Researcher: The target is a CdiI C-terminal domain-containing protein from Actinomycetes, possibly just one domain of it. The binder is a nanobody, and both chains are numbered sequentially.

Target: MDLIFWTVADYSRSWERALRELEASDNSTSCLISSITDPETANFIFCWPIYREGESVHVQNSIIFLDGLEEEFNPQEPWRYVEARSLVDEDGNQISEWSTTVSEVRRFRESIGGQ

Starting nanobody: EVQLVESGGGLVQAGDSLRLSCTASGRDISGYAVAWFRQAPGKEREFVSVILPAFGPPDYADSVRGRFSISADSAKNTVYLQMNSLKPEDTAVYYCAVAPAVLFNRGQWGKGNSHWGQGTQVTVSS

Predicted structure:
């Protein structure tokens, strides 16, 4: 974990933006950047893809590989790099997933965003 | 200001179970990462378990994985640590702590970003 590139405030603002994106539509995808170093020198970042399906919200753990992108990585819109939800990866292994609700996400966003 | 109160500690025998509670007041814990740490006599404080009440799966130190279970009840502003198959090595003061949720995986606990309870003693006799 590294707070040199992003501070706590930077992560909190990024998460607030990502969760707001999720609340705009009943079927949407967003992404929380969980760990980022300088994108100009890093090969990847860690993230939590978030998939909304009505009132259900599903969260996974993933990596965005920066060297495979056709354009410069935009950390302001990390949801652009998230693949469609799948419970099984390309090798046939189960992808770990946990679930919550839109109500819990809204409560969380309000608790971190109202400052 | 957030205040944390741990409860549920006690003296038990090896193999017993115990459930710890951490109740917060002053703030809603749904915006935090909530963790349990423990400190045995003469040792450094060590991580036990963490949860994001709103989203995340819990995580555990290897020494307790499979035996301990962390959970949250956001309506009661409370986090629980269910401790099964207790061993004498689990004897410690158990502390509840909160930090901003974005620090869940970052290991910055104990630096000005976290708040700690007073602790509850767990003693496991052989």
């Amino acid at each position: 974990m590294d707070l040199i590139f992003w501070t706590v405030a930077d992560y909190s603002r990024s998460w607030e933006r990502a969760l707001r994106e999720l609340e705009a539509s009943d079927n949407s995808t967003s992404c929380l950047i969980s760990s980022i170093t300088d994108p100009e020198t890093a090969n990847f970042i860690f993230c939590w893809p978030i998939y909304r399906e009505g009132e259900s919200v599903h969260v996974q753990n993933s990596i965005i590989f920066l060297d495979g992108l056709e354009e410069e990585f935009n950390p302001q819109e990390p949801w652009r790099y998230v693949e469609a939800r799948s419970l099984v990866d390309e090798d046939g292994n189960q992808i770990s997933e946990w679930s919550t609700t839109v109500s819990e996400v809204r409560r969380f966003r309000e608790s971190i965003g109202g400052q | 200001e957030v205040q944390l109160v741990e409860s549920g500690g006690g003296l038990v025998q090896a193999g017993d179970s115990l459930r710890l509670s951490c109740t917060a007041s002053g703030r809603d814990i749904s915006g935090y990462a909530v963790a349990w740490f423990r400190q045995a006599p003469g040792k450094e404080r060590e991580f036990v378990s963490v949860i994001l009440p709103a989203f995340g799966p819990p995580d555990y130190a290897d020494s307790v994985r499979g035996r301990f279970s962390i959970s949250a009840d956001s309506a009661k502003n409370t986090v629980y640590l269910q401790m099964n198959s207790l061993k004498p090595e689990d004897t410690a003061v158990y502390y509840c702590a909160v930090a901003p949720a974005v620090l869940f995986n970052r290991g910055q606990w104990g630096k000005g970003n976290s708040h700690w309870g007073q602790g509850t003693q767990v003693t496991v006799s052989s």

Where does it sit?

Modeller: Against two target helices, one carrying V8, Y11 and W15, the other R107, F108 and S111, and neighbouring strands bearing W48, W98 and T100. Every structure and binding effect here is a prediction, not an experimental finding.

Researcher: Does V102->Q, in the nanobody's CDR3, leave the target bound more firmly?

Modeller: Yes, far more firmly, by prediction. Glutamine keeps valine's packing against target V8, Y11 and W15 and adds a hydrogen bond to S12. Its longer reach and polar tip probably explain the gain, though other contacts shift too. This mutant becomes the baseline.

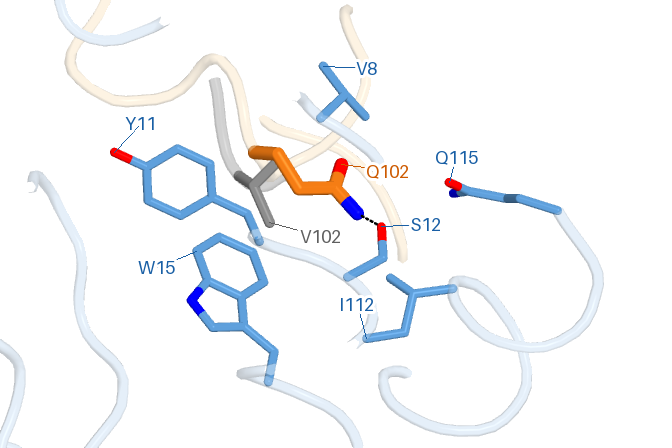
V102->Q near target V8, Y11, S12 and W15, with the old side chain gray, the new one orange and target residues blue. Throughout, dashed lines are the polar contacts of just the one model drawn; the description keeps to bonds found in a majority of the models.

Researcher: Would A54->Y with P57->G, both in CDR2, be a gain or a loss?

Modeller: A large predicted loss, with no reliable pose. Binder A54 touches target F108 and makes a backbone hydrogen bond to T100, while P57 rests against W48, V59 and W98. Tyrosine may crowd the site, or glycine may loosen the loop.

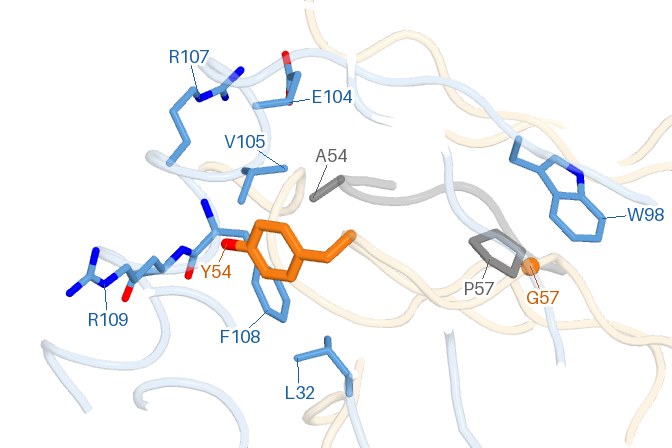
A54->Y and P57->G laid onto the baseline pose, near target W98, E104 and F108.

Researcher: How would A54->K change the interaction?

Modeller: It is predicted to weaken it greatly, leaving the pose uncertain. A long, charged side chain may fit poorly where alanine nestles against target F108.

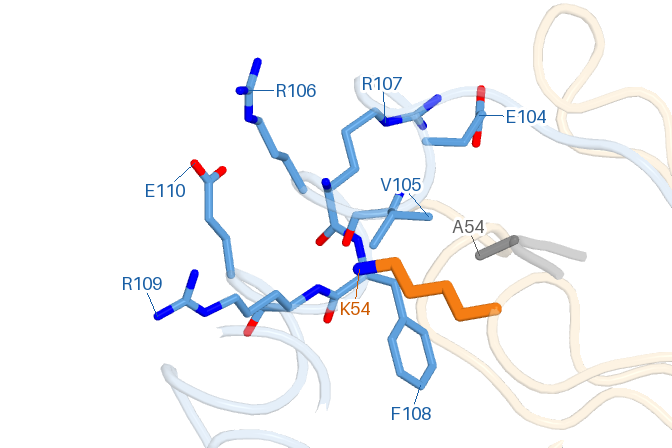
A54->K laid onto the baseline pose, near target E104, R107 and F108.

Researcher: Does F55->W, in CDR2, make this a weaker binder?

Modeller: Yes, weaker in the model. Phenylalanine reaches into a hydrophobic pocket of target L19, L32, I50, V59, V105 and F108. Tryptophan gains T100 but loses L19 and V105, suggesting that the larger ring sits less deeply.

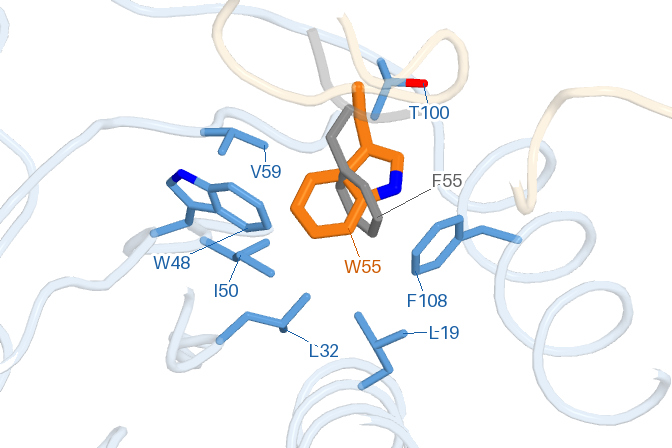
F55->W among target L19, L32, I50, V59, T100 and F108.

Researcher: Is the target held more firmly with L52->F, in CDR2?

Modeller: No, far less firmly, the model suggests, and it finds no dependable pose. Leucine lies against target W48, where a rigid ring may be too bulky.

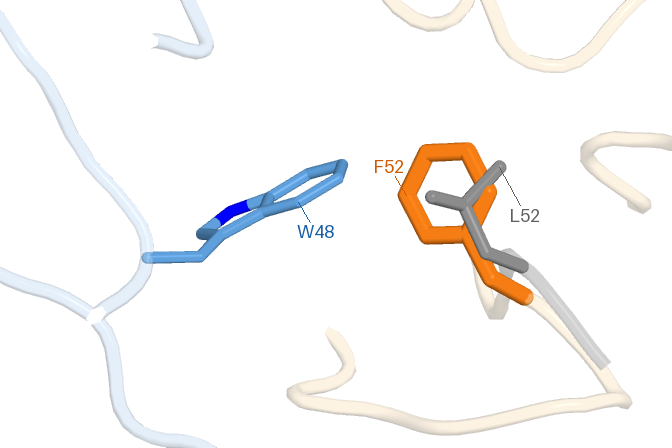
L52->F beside target W48.

Researcher: Is F55->Y a gain or a loss?

Modeller: A large computed loss, without a trustworthy pose. Tyrosine adds only a hydroxyl, but burying it in phenylalanine's greasy pocket would probably be costly.

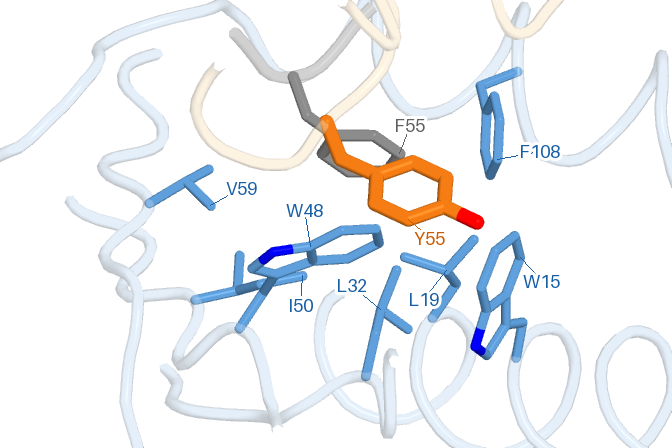
F55->Y laid onto the baseline pose, among target L19, L32, I50 and F108.

Researcher: What would A54->F do to the interaction?

Modeller: It would weaken it, by prediction. The backbone hydrogen bond to target T100 survives, but the side chain trades F108 for E104. The ring seems too large for alanine's place.

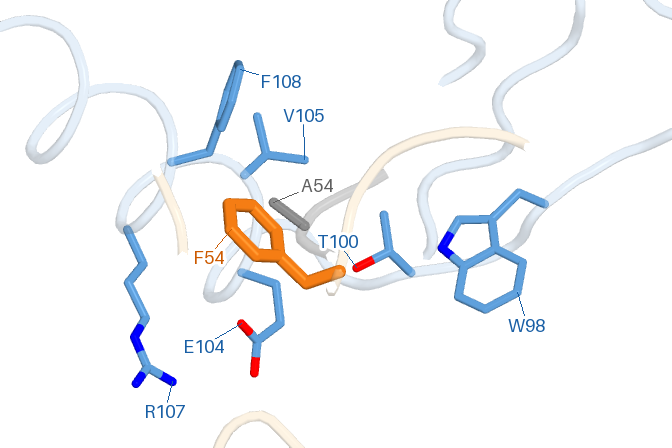
A54->F near target T100, E104 and F108.

Researcher: Do P57->R and A101->H, in CDR2 and CDR3, make a weaker binder?

Modeller: Yes, far weaker as modelled, with no settled pose. Binder A101 tucks against target W15 and F108, and P57 against W48, V59 and W98. Both mutations put larger, polar groups on hydrophobic surfaces, so either could be responsible.

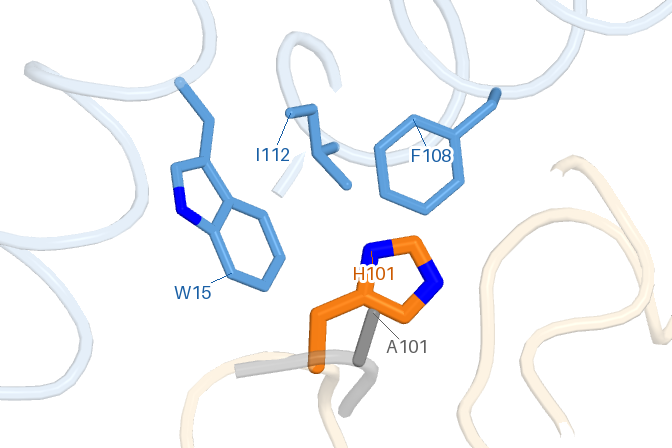
A101->H laid onto the baseline pose, near target W15, F108 and I112.

Researcher: Does P57->R with A101->T give a firmer hold?

Modeller: No, the predicted hold is far looser and the pose unresolved. Threonine is smaller than histidine, yet may still crowd target W15 and F108. Arginine appears in both mutants, but its own effect isn't isolated.

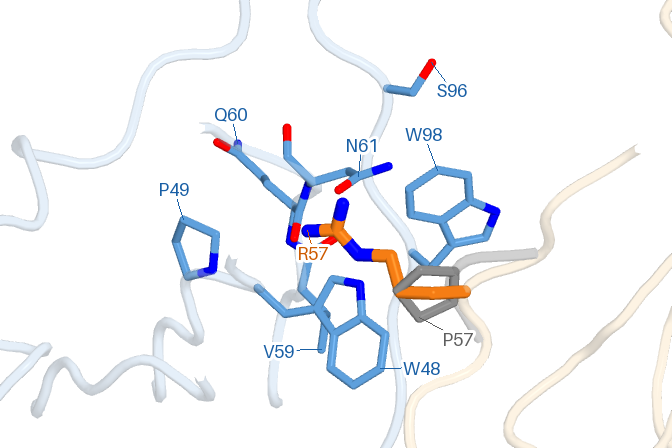
P57->R laid onto the baseline pose, near target W48, V59 and W98.

Researcher: Would Q102->P be a gain or a loss?

Modeller: A large loss is predicted. Proline retains contact with target Y11 but gives up V8, W15 and the hydrogen bond to S12. It lacks glutamine's reach and may also distort CDR3.

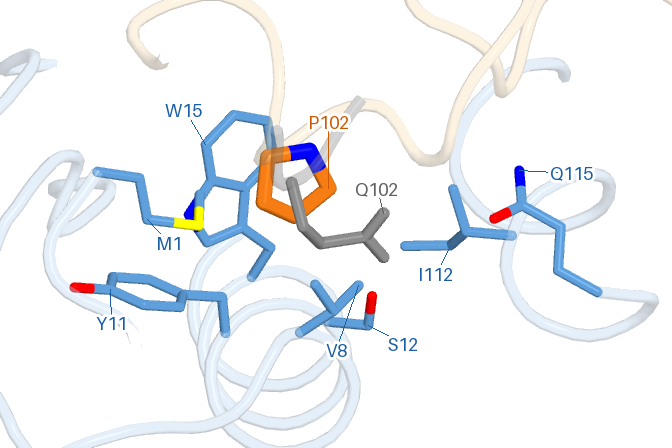
Q102->P near target V8, Y11, S12 and W15.

Researcher: How would P58->F, in CDR2, with Q102->D change the interaction?

Modeller: The model has it weakening sharply, with no credible pose. Binder P58 leans on target W98, and replacing it could reshape the loop. Aspartate, shorter than glutamine and charged, may also suit V8, Y11 and W15 poorly.

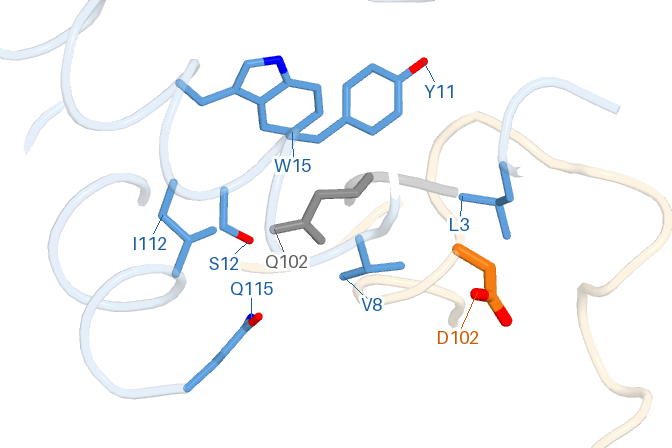
Q102->D laid onto the baseline pose, near target V8, Y11, S12 and W15.

Researcher: Is the binder weaker with D28->R, in CDR1, plus P57->T?

Modeller: Yes, much weaker by prediction, and its placement is uncertain. Binder D28 forms a salt bridge with target R107, which arginine would likely repel. Proline's packing on the strands is at stake too, so the blame can't be assigned.

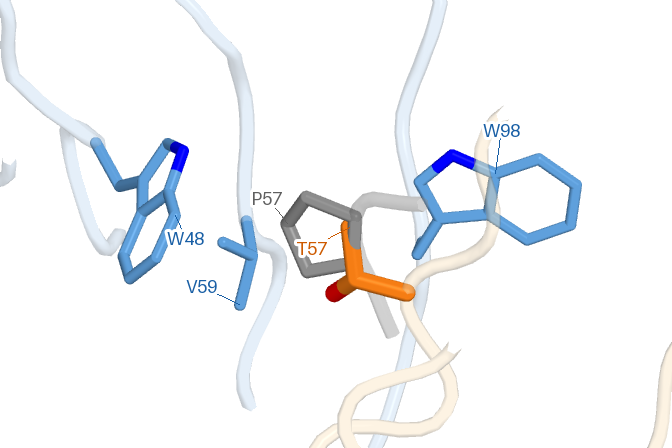
P57->T near target W48, V59 and W98.

Researcher: Does A101->S leave the target more firmly bound?

Modeller: No, far less firmly in the prediction, with no convincing pose. Serine is barely larger than alanine, which suggests that a hydroxyl is unwelcome against target W15 and F108.

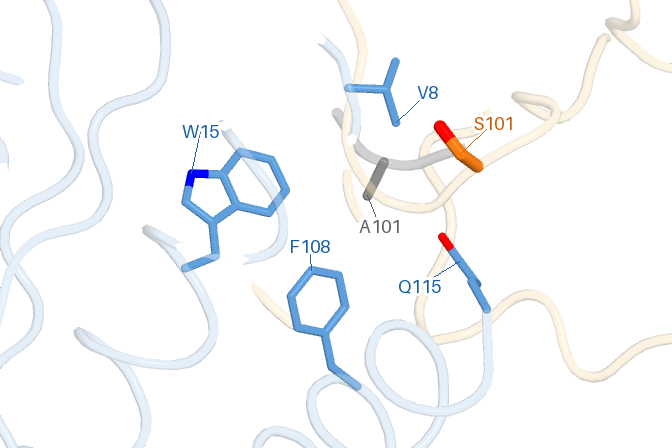
A101->S laid onto the baseline pose, near target V8, W15 and F108.

Researcher: Would A101->V with N105->F, both in CDR3, be a gain or a loss?

Modeller: A large modelled loss, leaving the pose in doubt. Binder N105 hydrogen-bonds to target S34, including its backbone, which a phenyl ring cannot do. Valine stays nonpolar but may overfill alanine's spot. Either could matter.

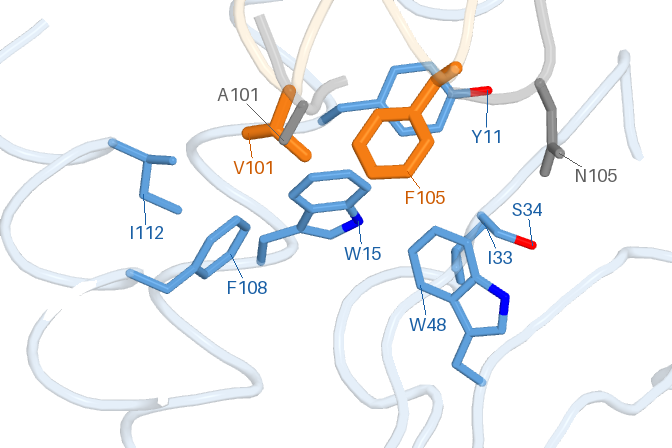
A101->V and N105->F laid onto the baseline pose, near target W15, S34 and F108.

Researcher: How would G31->E, in CDR1, affect the interaction?

Modeller: It is expected to weaken it. Glycine just grazes target F108, S111, I112 and Q115. Glutamate settles against S111, while binder A101 loses contact with W15, so the added bulk may nudge the nanobody out of place.

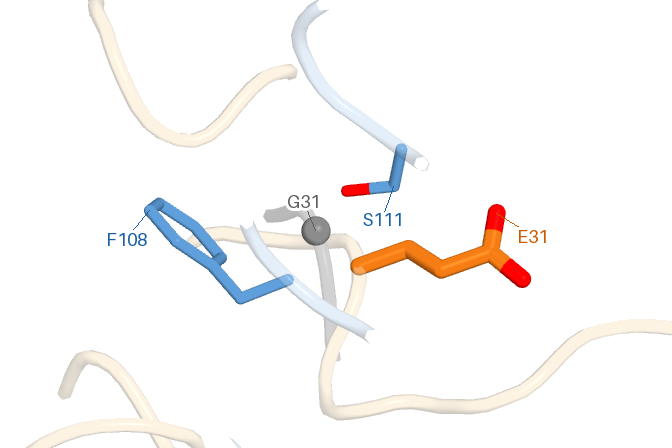
G31->E beside target F108 and S111.

Researcher: Do L52->I and F55->I together make a weaker binder?

Modeller: Not weaker; stronger, in fact, by prediction. Binder I52 keeps target W48 and adds F108. I55 holds V59 and F108 and gains W48, but gives up L19, L32, I50 and V105, while binder A54 moves from F108 to E104. The compact pair may fit better around W48 and F108, though neither mutation can be credited alone. Both join the baseline.

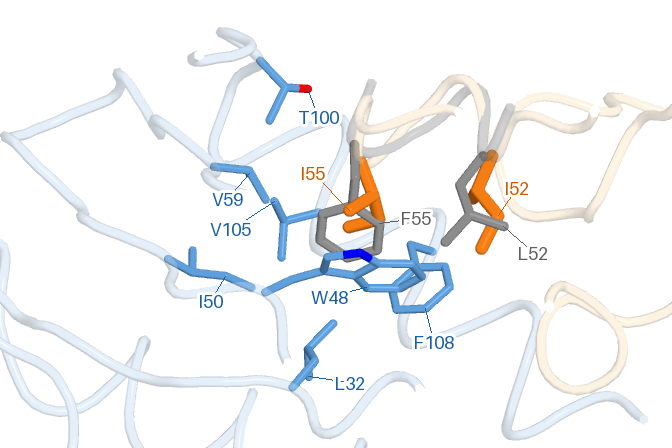
L52->I and F55->I near target W48, V59 and F108.

Researcher: Which design is best overall?

Modeller: The one carrying V102->Q, L52->I and F55->I. It is predicted to bind far better than the start, with a confidently modelled interface.

Final nanobody: EVQLVESGGGLVQAGDSLRLSCTASGRDISGYAVAWFRQAPGKEREFVSVIIPAIGPPDYADSVRGRFSISADSAKNTVYLQMNSLKPEDTAVYYCAVAPAQLFNRGQWGKGNSHWGQGTQVTVSS

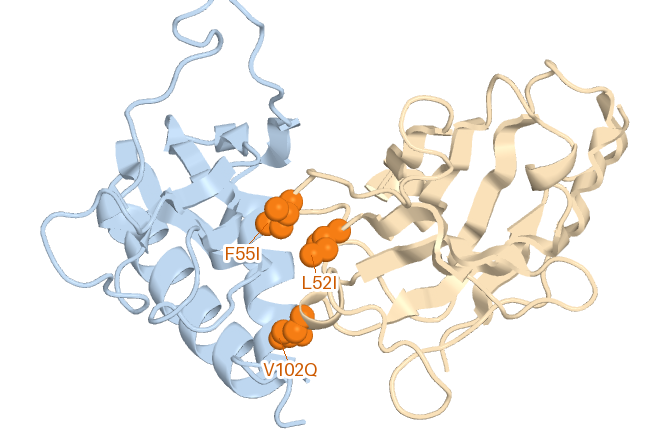
The final complex, with the target pale blue, the nanobody pale orange and the changed side chains as orange spheres.

Researcher: What does this target want from a binder?

Modeller: The predictions favor compact hydrophobic side chains around target W48 and F108: isoleucines at binder 52 and 55, and alanine at 101. They also favor alanine at 54, whose backbone bonds to T100, and glycine at 31, beside S111. At 102 they prefer glutamine, which lies along V8, Y11 and W15 and hydrogen-bonds to S12.

The best design also retains the salt bridge from binder D28 to target R107, prolines 57 and 58 against W98, and N105, although these were only changed alongside other mutations. The predictions argue against bulk at 31, 52 and 54, tryptophan or tyrosine at 55, even a small polar group at 101, and proline at 102.